# Mutating a minibinder against a Trichosporon asahii MPN domain-containing protein

The target was the MPN domain-containing protein from Trichosporon asahii var. asahii.

Target sequence: MSVTLSASAYTLPLLHAARHPASTVLGLLLARGAEIVEALPILHRYASLSLTIDTALRFVRAHAKDNGLTIAGVYIANEDGSTKVPRVAERLLETIRKENPSTIGLVLDNSKLGTSEPIYVSAAQVTFPSQAECEKAIQAVKKGGAHKSLVDFDDYMDDSNSDWPENMQAKKALA

Starting binder sequence: SSSRRARSIIQIFRETQEEVIESGDPDDVKFFLDLLNSFMNSKSEEVREKAKSYREFMLALVS

Predicted structure:
């Protein structure tokens, strides 16, 4: 059974990576049924502390419950552009898969950014947005600068008045 | 919704404190104090007051 990735959930991990081009970024994907409808940016500072990830999960579980969503994926964009899944992401996937075995890993493949292909790779079967929607995601970075207002959990730890997890400013720029 | 979000945040403070006290790791204590500091200027009075209270307790405990 495949999972469908919404245009928003396709675009936000790219914004996260573009906001922090010299860093590995990681985040969570939330679904309603078989559709992943939200991406929540988590890290841009490579966390060595498991408590950071555990605490982020507590906030995300509360958000998901309030919105009738489930945690359904982990996304990664590596600083070196590779498609390897880092150890921290593997452990996070293992943790989430205890509750949701269908949880997917989604990795940004930098070699695809200049192509007409969807920009992510996954071991799971993923139905990506239309080619037009995928191109809009690229243009949101190149022309719109939508990534410049994106905040993640690392930013929330600096100031909880940051617009995380909602990211309404970044989302408005995608319109 | 804002009161629900405040209650969820406060529950996270309680759960995280329990974990930090159990571990006894100074790095976990620092992380928790950083978390509480991020809420010290929260727009929610309830969250601000609880963040201050948890912070005062934690500092007293580790002094």
């Amino acid at each position: 059974m495949s999972v469908t990735l919404s245009a928003s959930a396709y675009t936000l991990p790219l914004l996260h990576a573009a906001r922090h081009p010299a860093s590995t970024v990681l985040g969570l994907l939330l679904a309603r049924g078989a559709e992943i409808v939200e991406a929540l940016p988590i890290l841009h500072r490579y966390a060595s502390l498991s408590l950071t990830i555990d605490t982020a999960l507590r906030f995300v579980r509360a958000h998901a419950k309030d919105n009738g969503l489930t945690i359904a994926g982990v996304y990664i964009a590596n600083e070196d552009g590779s498609t390897k899944v880092p150890r921290v992401a593997e452990r996070l996937l293992e943790t989430i898969r205890k509750e949701n075995p269908s949880t997917i890993g989604l990795v940004l493949d930098n070699s695809k950014l200049g192509t007409s292909e969807p920009i992510y790779v996954s071991a799971a079967q993923v139905t990506f947005p239309s080619q037009a929607e995928c191109e809009k995601a690229i243009q949101a970075v190149k022309k719109g600068g939508a990534h410049k207002s994106l905040v993640d959990f690392d930013d929330y730890m600096d100031d909880s008045n940051s617009d995380w997890p909602e990211n309404m400013q970044a989302k408005k720029a995608l319109a | 919704s804002s009161s629900r979000r405040a209650r969820s945040i406060i529950q996270i403070f309680r759960e995280t404190q329990e974990e930090v006290i159990e571990s006894g790791d100074p790095d976990d204590v620092k992380f928790f104090l950083d978390l509480l500091n991020s809420f010290m200027n929260s727009k929610s009075e309830e969250v601000r007051e609880k963040a201050k209270s948890y912070r005062e307790f934690m500092l007293a405990l580790v002094s």

All structures and outcomes described here came from computational prediction, and none was measured in an experiment.

## 1. F31M

F31M was predicted to impair binding compared with the parent, meaning the best design so far (here, the starting binder). Phe31, on the binder's second helix, lay against the target's Leu51, Thr52, Thr55 and Met157. Methionine kept most of that patch but no longer reached Thr55. A thin, flexible chain probably covered this surface less well than a flat ring.

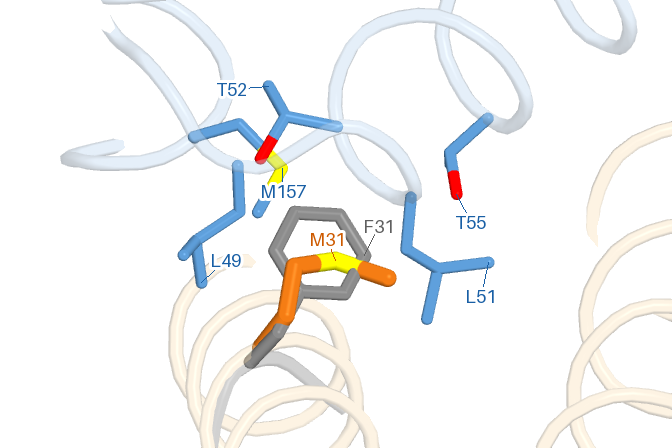
F31M near target Leu49, Leu51, Thr52, Thr55 and Met157, with the old side chain gray, the new one orange and the target's residues blue. Here and below, any dashes link polar atoms that lie close in one sampled model; some don't hold up in repeat predictions, and the text doesn't count them.

## 2. F31D and S38K

Together, F31D and S38K were predicted to impair binding severely. The complex could not be modelled reliably, so there were no new contacts to read. One mutation put a charge where the binder's ring had met a largely nonpolar patch. The other placed a long lysine where binder Ser38, also on helix 2, had nestled against target Met157 and hydrogen bonded through its backbone to Ser160. Either or both could have been responsible.

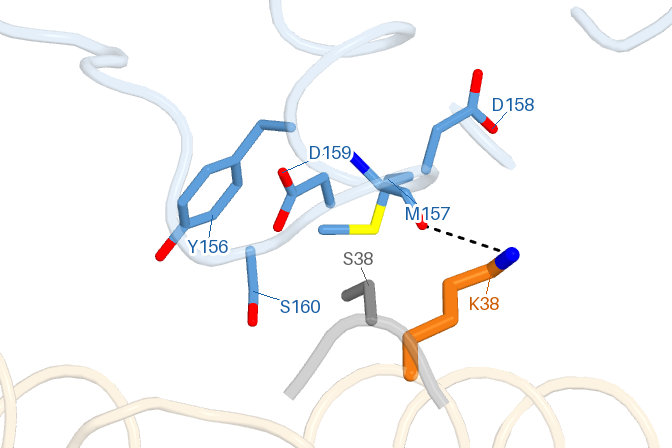
S38K beside the target stretch from Tyr156 to Ser160.

## 3. E15D

E15D left predicted binding essentially unchanged. Glu15, on the binder's first helix, had rested against target Arg58 and formed a salt bridge with it. The shorter aspartate kept the contact without the bridge, while binder Lys43 picked up a contact with target Asn161. That salt bridge seemed dispensable, perhaps because binder Glu19 also paired with Arg58. The parent was retained.

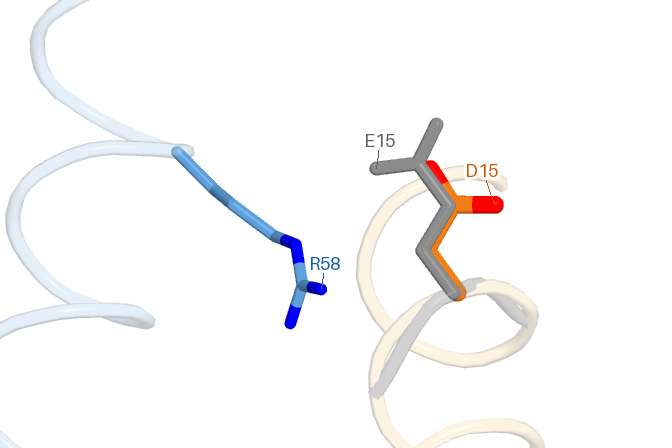
E15D next to target Arg58.

## 4. F39Y

With F39Y, the prediction was for a large loss of binding. Phe39, on binder helix 2, had sat among the target's Phe59, Tyr156 and Ser160, and the mutant gave no trustworthy bound arrangement. Tyrosine adds only a hydroxyl, so a plausible reading is that the site had no room or hydrogen bonding partner for a polar group at the ring's tip.

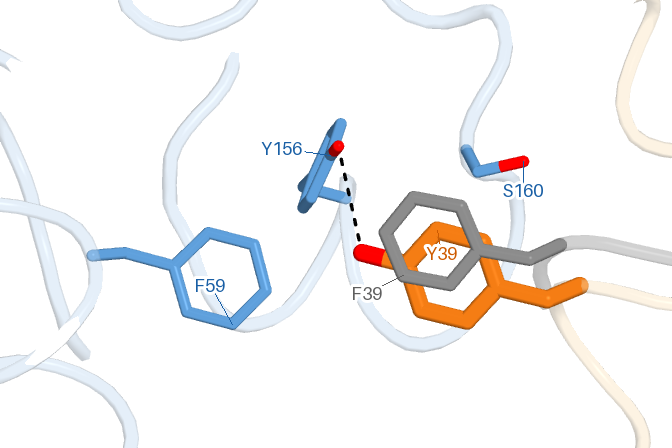
F39Y with target Phe59, Tyr156 and Ser160.

## 5. S42R

S42R was predicted to impair binding sharply. Ser42, in the binder loop after helix 2, had only grazed target Ser160 and Asn161. Arginine made hydrogen bonds to target Tyr156 and the backbone of Ser160, but the backbone hydrogen bond from binder Lys43 to Asn161 disappeared. The new bonds may have come at the cost of how the loop sat on the target.

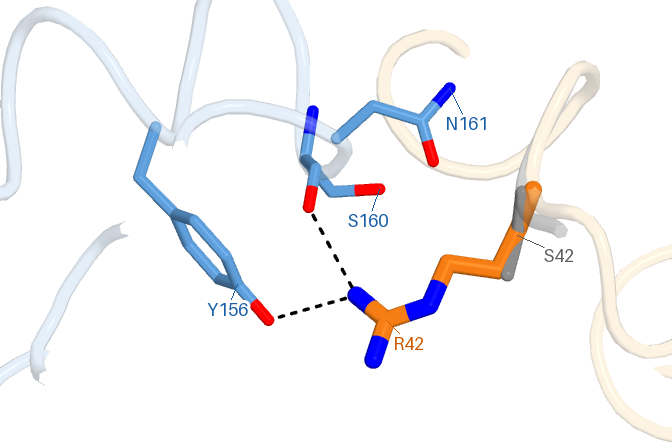
S42R near target Tyr156, Ser160 and Asn161.

## 6. S8R

S8R was expected to impair binding as well. Ser8, on binder helix 1, had made only faint contact with target Ala62. Arginine leaned on Ala62 and formed a salt bridge with target Asp66, which looked favorable, so the contacts did not explain the result.

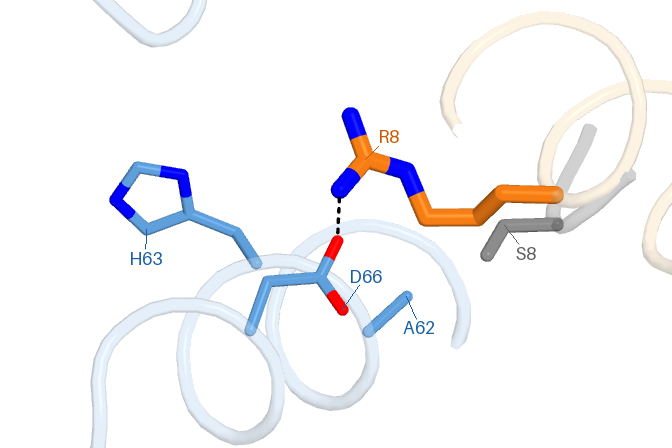
S8R facing target Ala62, His63 and Asp66.

## 7. L35K

For L35K, predicted binding fell steeply. Leu35, on binder helix 2, had made nonpolar contacts with target Phe59 and Met157. Lysine kept Met157 and formed a salt bridge with target Asp158, but left Phe59 and brought its charge close to target Arg45.

The effects spread along the helix: binder Phe31 lost target Thr55 and Met157, and binder Ser38 no longer rested on Met157. Gains on helix 1, including a salt bridge from binder Arg4 to target Asp66, did not compensate. A charge in this greasy area probably unsettled the surrounding packing.

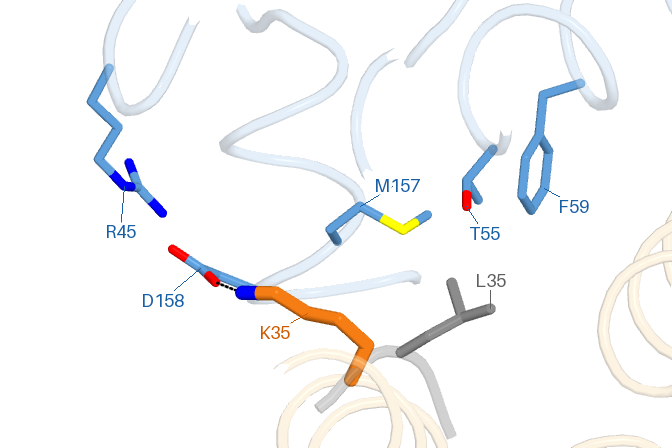
L35K among target Arg45, Thr55, Phe59, Met157 and Asp158.

## 8. T16V

T16V was predicted to improve binding, and this mutant became the parent. Thr16, on binder helix 1, had hydrogen bonded to target Arg58. Valine, similar in size but with a methyl in place of the hydroxyl, gave up that bond and settled against target Thr55. Nonpolar contact seemed to be worth more here, possibly because Arg58 already had the binder's Glu15 and Glu19 as polar partners.

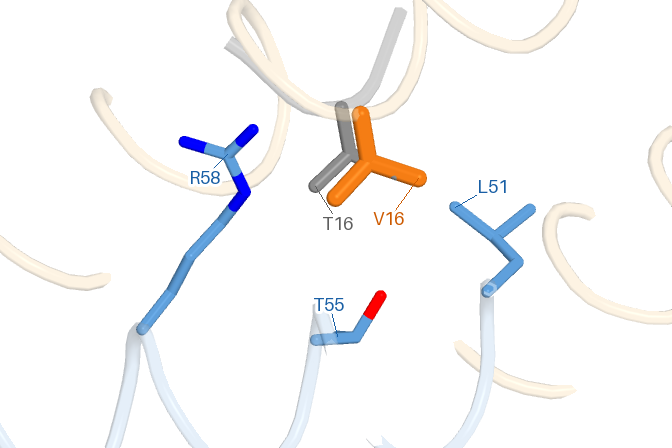
T16V with target Leu51, Thr55 and Arg58.

## 9. S8E

S8E made no real difference to predicted binding and was not kept. Glutamate touched target Ala62 more fully than serine had, but sat near the like-charged target Asp66, and binder Arg5 lost its hydrogen bond to the backbone of target Trp164. Since arginine had been harmful here despite its complementary charge, simple charge pairing with Asp66 did not account for this position's behavior.

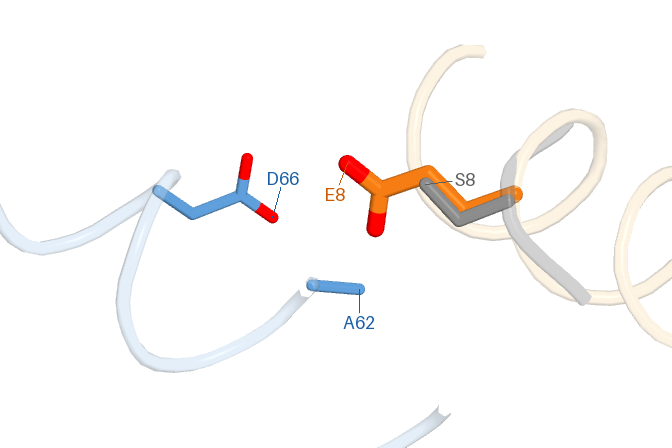
S8E beside target Ala62 and Asp66.

## 10. K43G

The loop mutation K43G was predicted to impair binding greatly. Binder Lys43 had hydrogen bonded to target Asn161 through its backbone, and glycine preserved that bond. The differences lay on helix 2, where binder Leu35 lost target Phe59, and binder Ser38 stopped resting on target Met157 and rearranged its hydrogen bonds. Glycine may have loosened the loop and the adjoining helix, although the contacts alone did not explain so large an effect.

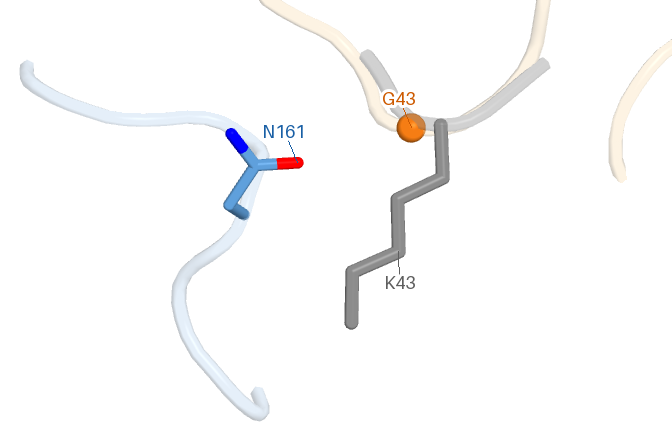
K43G next to target Asn161.

## 11. S42L

A large drop in binding was predicted for S42L. Leucine pressed against target Ser160 and Asn161, which serine had merely brushed. However, binder Ser38 lost a hydrogen bond to the backbone of target Tyr156, and binder Lys43 lost its backbone bond to Asn161. Arginine at position 42 had broken that same Lys43 bond, suggesting that both side chains had nudged the loop out of place.

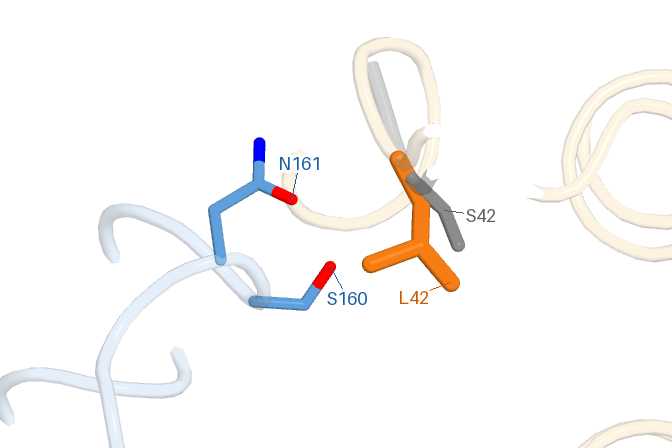
S42L against target Ser160 and Asn161.

## 12. E19D and L35R

The combination of E19D and L35R was predicted to impair binding. On binder helix 1, Asp19 kept the salt bridge to target Arg58 and avoided the close approach that Glu19 had made to the like-charged target Asp54. On helix 2, Arg35 left target Phe59, stayed against Met157, hydrogen bonded to its backbone and formed a salt bridge with Asp158.

Binder Phe13 gained Phe59 and binder Ser38 made new hydrogen bonds, but binder Glu15 no longer rested on Arg58, and binder Phe31 lost target Thr55 and Met157, just as with L35K. That resemblance cast suspicion on the positive charge at position 35, though neither mutation was tested alone.

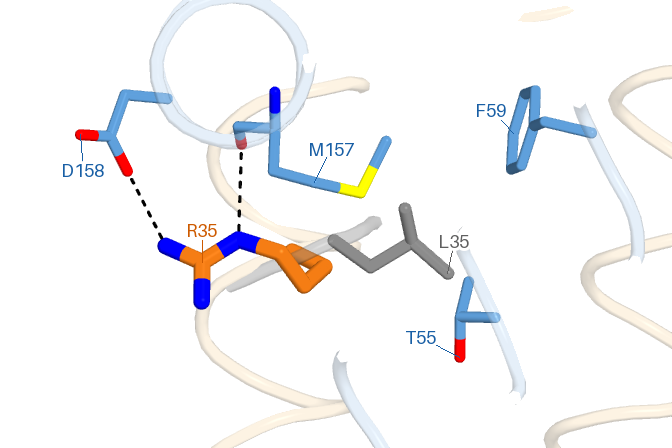
L35R near target Thr55, Phe59, Met157 and Asp158.

## 13. F39T

F39T weakened predicted binding. The small threonine lost the ring's contacts with target Phe59 and Tyr156 and only skimmed Ser160. Binder Leu35 traded Phe59 for Tyr156, and binder Arg5 lost its links to target Trp164 and Glu166. Taken with F39Y, this suggested a site that needed a large nonpolar side chain and was particular about its fit.

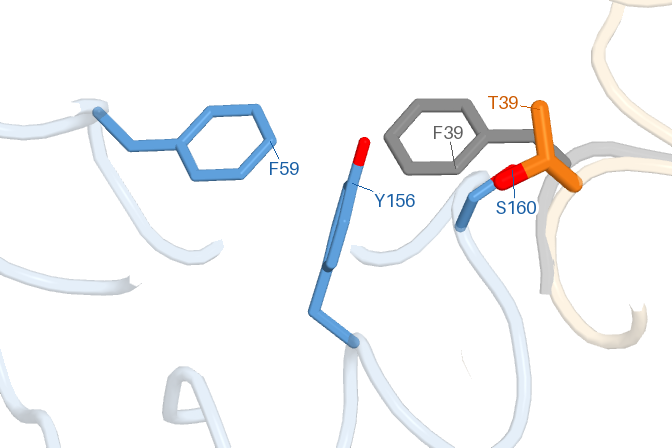
F39T among target Phe59, Tyr156 and Ser160.

## 14. R5Y

Binding was predicted to be impaired by R5Y. Arg5, near the start of binder helix 1, had formed a salt bridge with target Glu166 and a hydrogen bond to the backbone of Trp164. Tyrosine made neither and had just a glancing contact with target Tyr156. Binder Ile9 gained a contact with target Phe59, but that apparently could not replace a long, positive side chain reaching into the target's acidic loop.

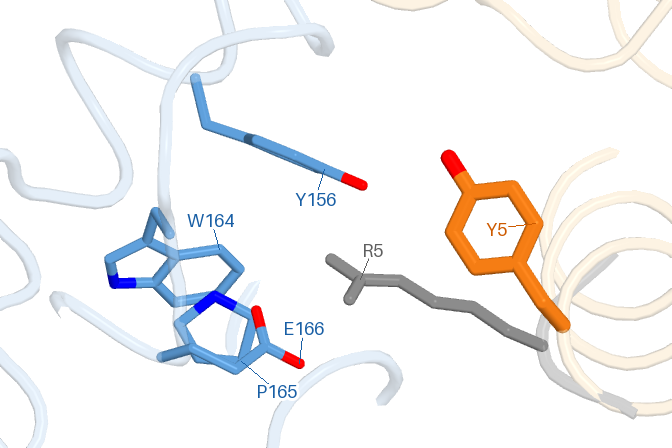
R5Y with target Tyr156, Trp164, Pro165 and Glu166.

## 15. S42Y

S42Y was predicted to bind about as well as the parent, which stayed in place. Tyrosine lay against target Ser160, and binder Ser38 gained a hydrogen bond to that residue's backbone. Unlike arginine and leucine, tyrosine spared the bond between binder Lys43 and target Asn161. Bulk alone was therefore unlikely to be the problem at position 42, and leaving the loop's attachment intact seemed to matter more.

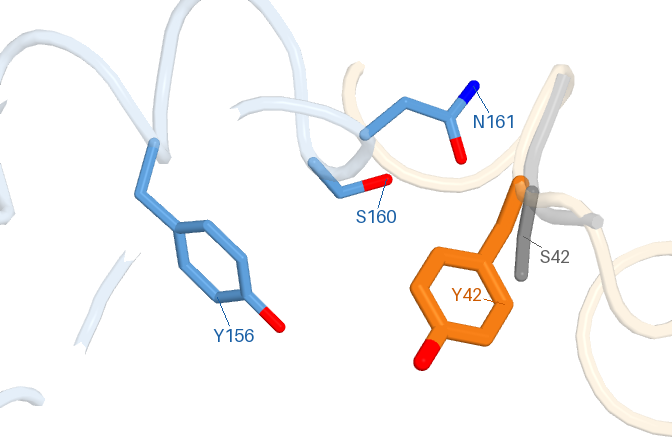
S42Y beside target Tyr156, Ser160 and Asn161.

## 16. L35M

For L35M, the prediction was improved binding, and the mutation joined T16V in the parent. Methionine kept the contact with target Met157 and gave up Phe59. Nearby, binder Ser38 lost its earlier interactions with target Tyr156 and Met157 and its backbone-to-backbone bond with Ser160, and its side chain instead hydrogen bonded to the backbones of Met157, Asp159 and Ser160.

Lysine and arginine had also left Phe59, so that loss alone was unlikely to explain their results. Methionine is flexible like them but uncharged, and it preserved the contacts of binder Phe31, which may have let the helix settle more comfortably.

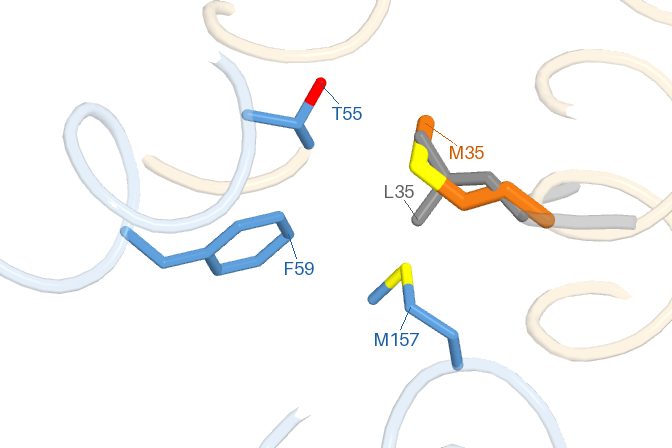
L35M with target Thr55, Phe59 and Met157.

## 17. F31Y and S38T

F31Y and S38T together were predicted to improve binding, and both were carried into the parent. Binder Tyr31 held on to target Leu51, Thr52 and Thr55, and exchanged Met157 for Leu49. Binder Thr38 kept the hydrogen bond to the backbone of target Met157, and replaced serine's other hydrogen bonds with close contact along Met157, Asp158, Asp159 and Ser160. On helix 1, binder Glu19 and Val20 gained contacts with target Asp54 and Leu51, respectively.

Each mutation added a small group while keeping the residue's general character, which plausibly filled out the interface. Their separate contributions remained unknown.

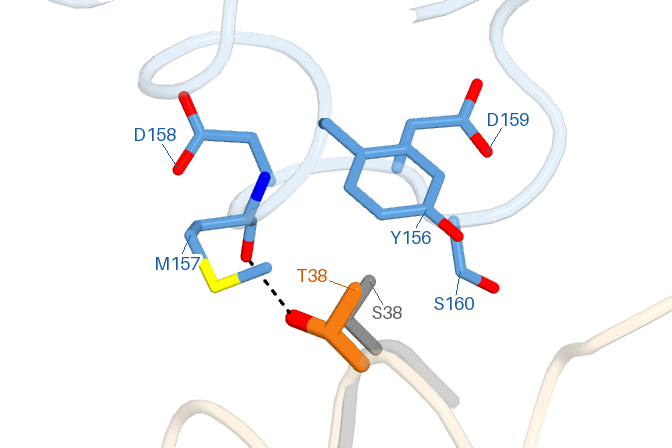
S38T along target Tyr156, Met157, Asp158, Asp159 and Ser160.

## 18. D28S

Predicted binding hardly moved with D28S, and the parent was kept. Asp28, early in binder helix 2, had rested on target Leu51, whereas serine only lightly touched Leu49 and Leu51. That contact probably contributed little, and the aspartate had no salt bridge to lose.

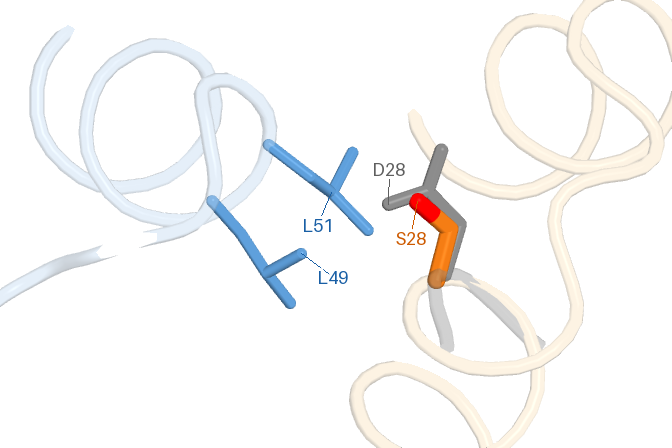
D28S near target Leu49 and Leu51.

## 19. R5Y and F39Q

Pairing R5Y with F39Q was predicted to impair binding severely, and the mutant was discarded. No dependable model of the complex emerged. In the parent, binder Arg5 had engaged target Trp164 and Glu166, while binder Phe39 had contacted target Phe59, Tyr156, Met157 and Ser160. R5Y had already been harmful alone in an earlier parent, and a polar glutamine probably suited the aromatic site poorly, but the damage could not be divided between them.

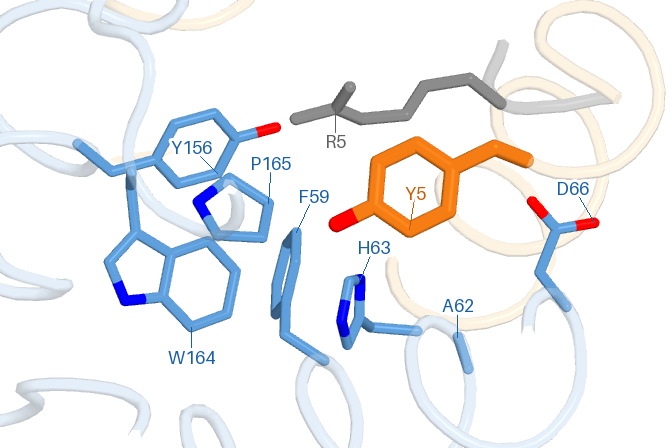
R5Y with target Phe59, Ala62, His63, Asp66, Tyr156, Trp164 and Pro165.

## The best design and what the target favored

The best design came from mutant 17 and carried T16V, F31Y, L35M and S38T. It was predicted to bind far better than the starting binder, and its interface was modelled with confidence.

Final binder sequence: SSSRRARSIIQIFREVQEEVIESGDPDDVKYFLDMLNTFMNSKSEEVREKAKSYREFMLALVS

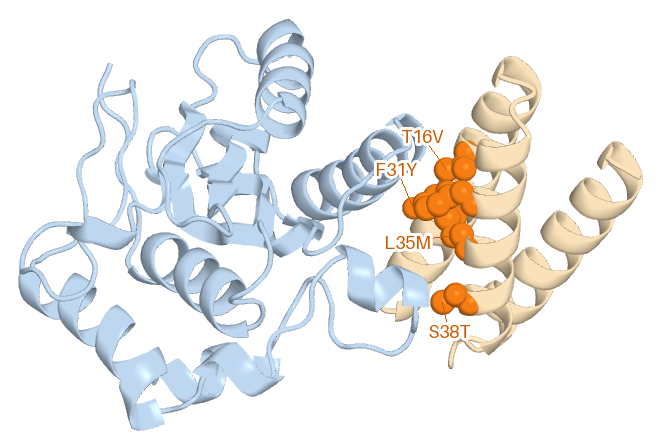
The whole final complex, with the target pale blue, the binder pale orange and the side chains that differ from the start shown as orange spheres.

The predictions favored a largely nonpolar center, refined by conservative mutations. At binder position 39 they favored phenylalanine against target Phe59 and Tyr156, with both tyrosine and threonine faring worse. Position 35 suited an uncharged, flexible methionine against target Met157, and position 16 a small nonpolar valine near target Leu51 and Thr55. Position 31 did best with an aromatic ring over target Leu51, Thr52 and Thr55, and position 38 with a small hydroxyl-bearing residue beside target Met157 to Ser160. Tyrosine and threonine were favored there as a pair.

Around that center, the predictions favored keeping binder Arg5 for target Trp164 and Glu166, and keeping binder Lys43 with its backbone bond to target Asn161. Binder Ile12 and Glu19 also met target Arg58 in the final design, though Ile12 was never mutated and Glu19 never alone. Binder positions 15 and 28 tolerated the shorter residues tried.

The changes to avoid, according to these predictions, were a positive charge at binder position 35, polar groups at 39, glycine at 43, arginine or leucine at 42, and arginine at 8. An extra salt bridge or hydrogen bond was no guarantee of better predicted binding, especially when it came at the expense of neighboring contacts.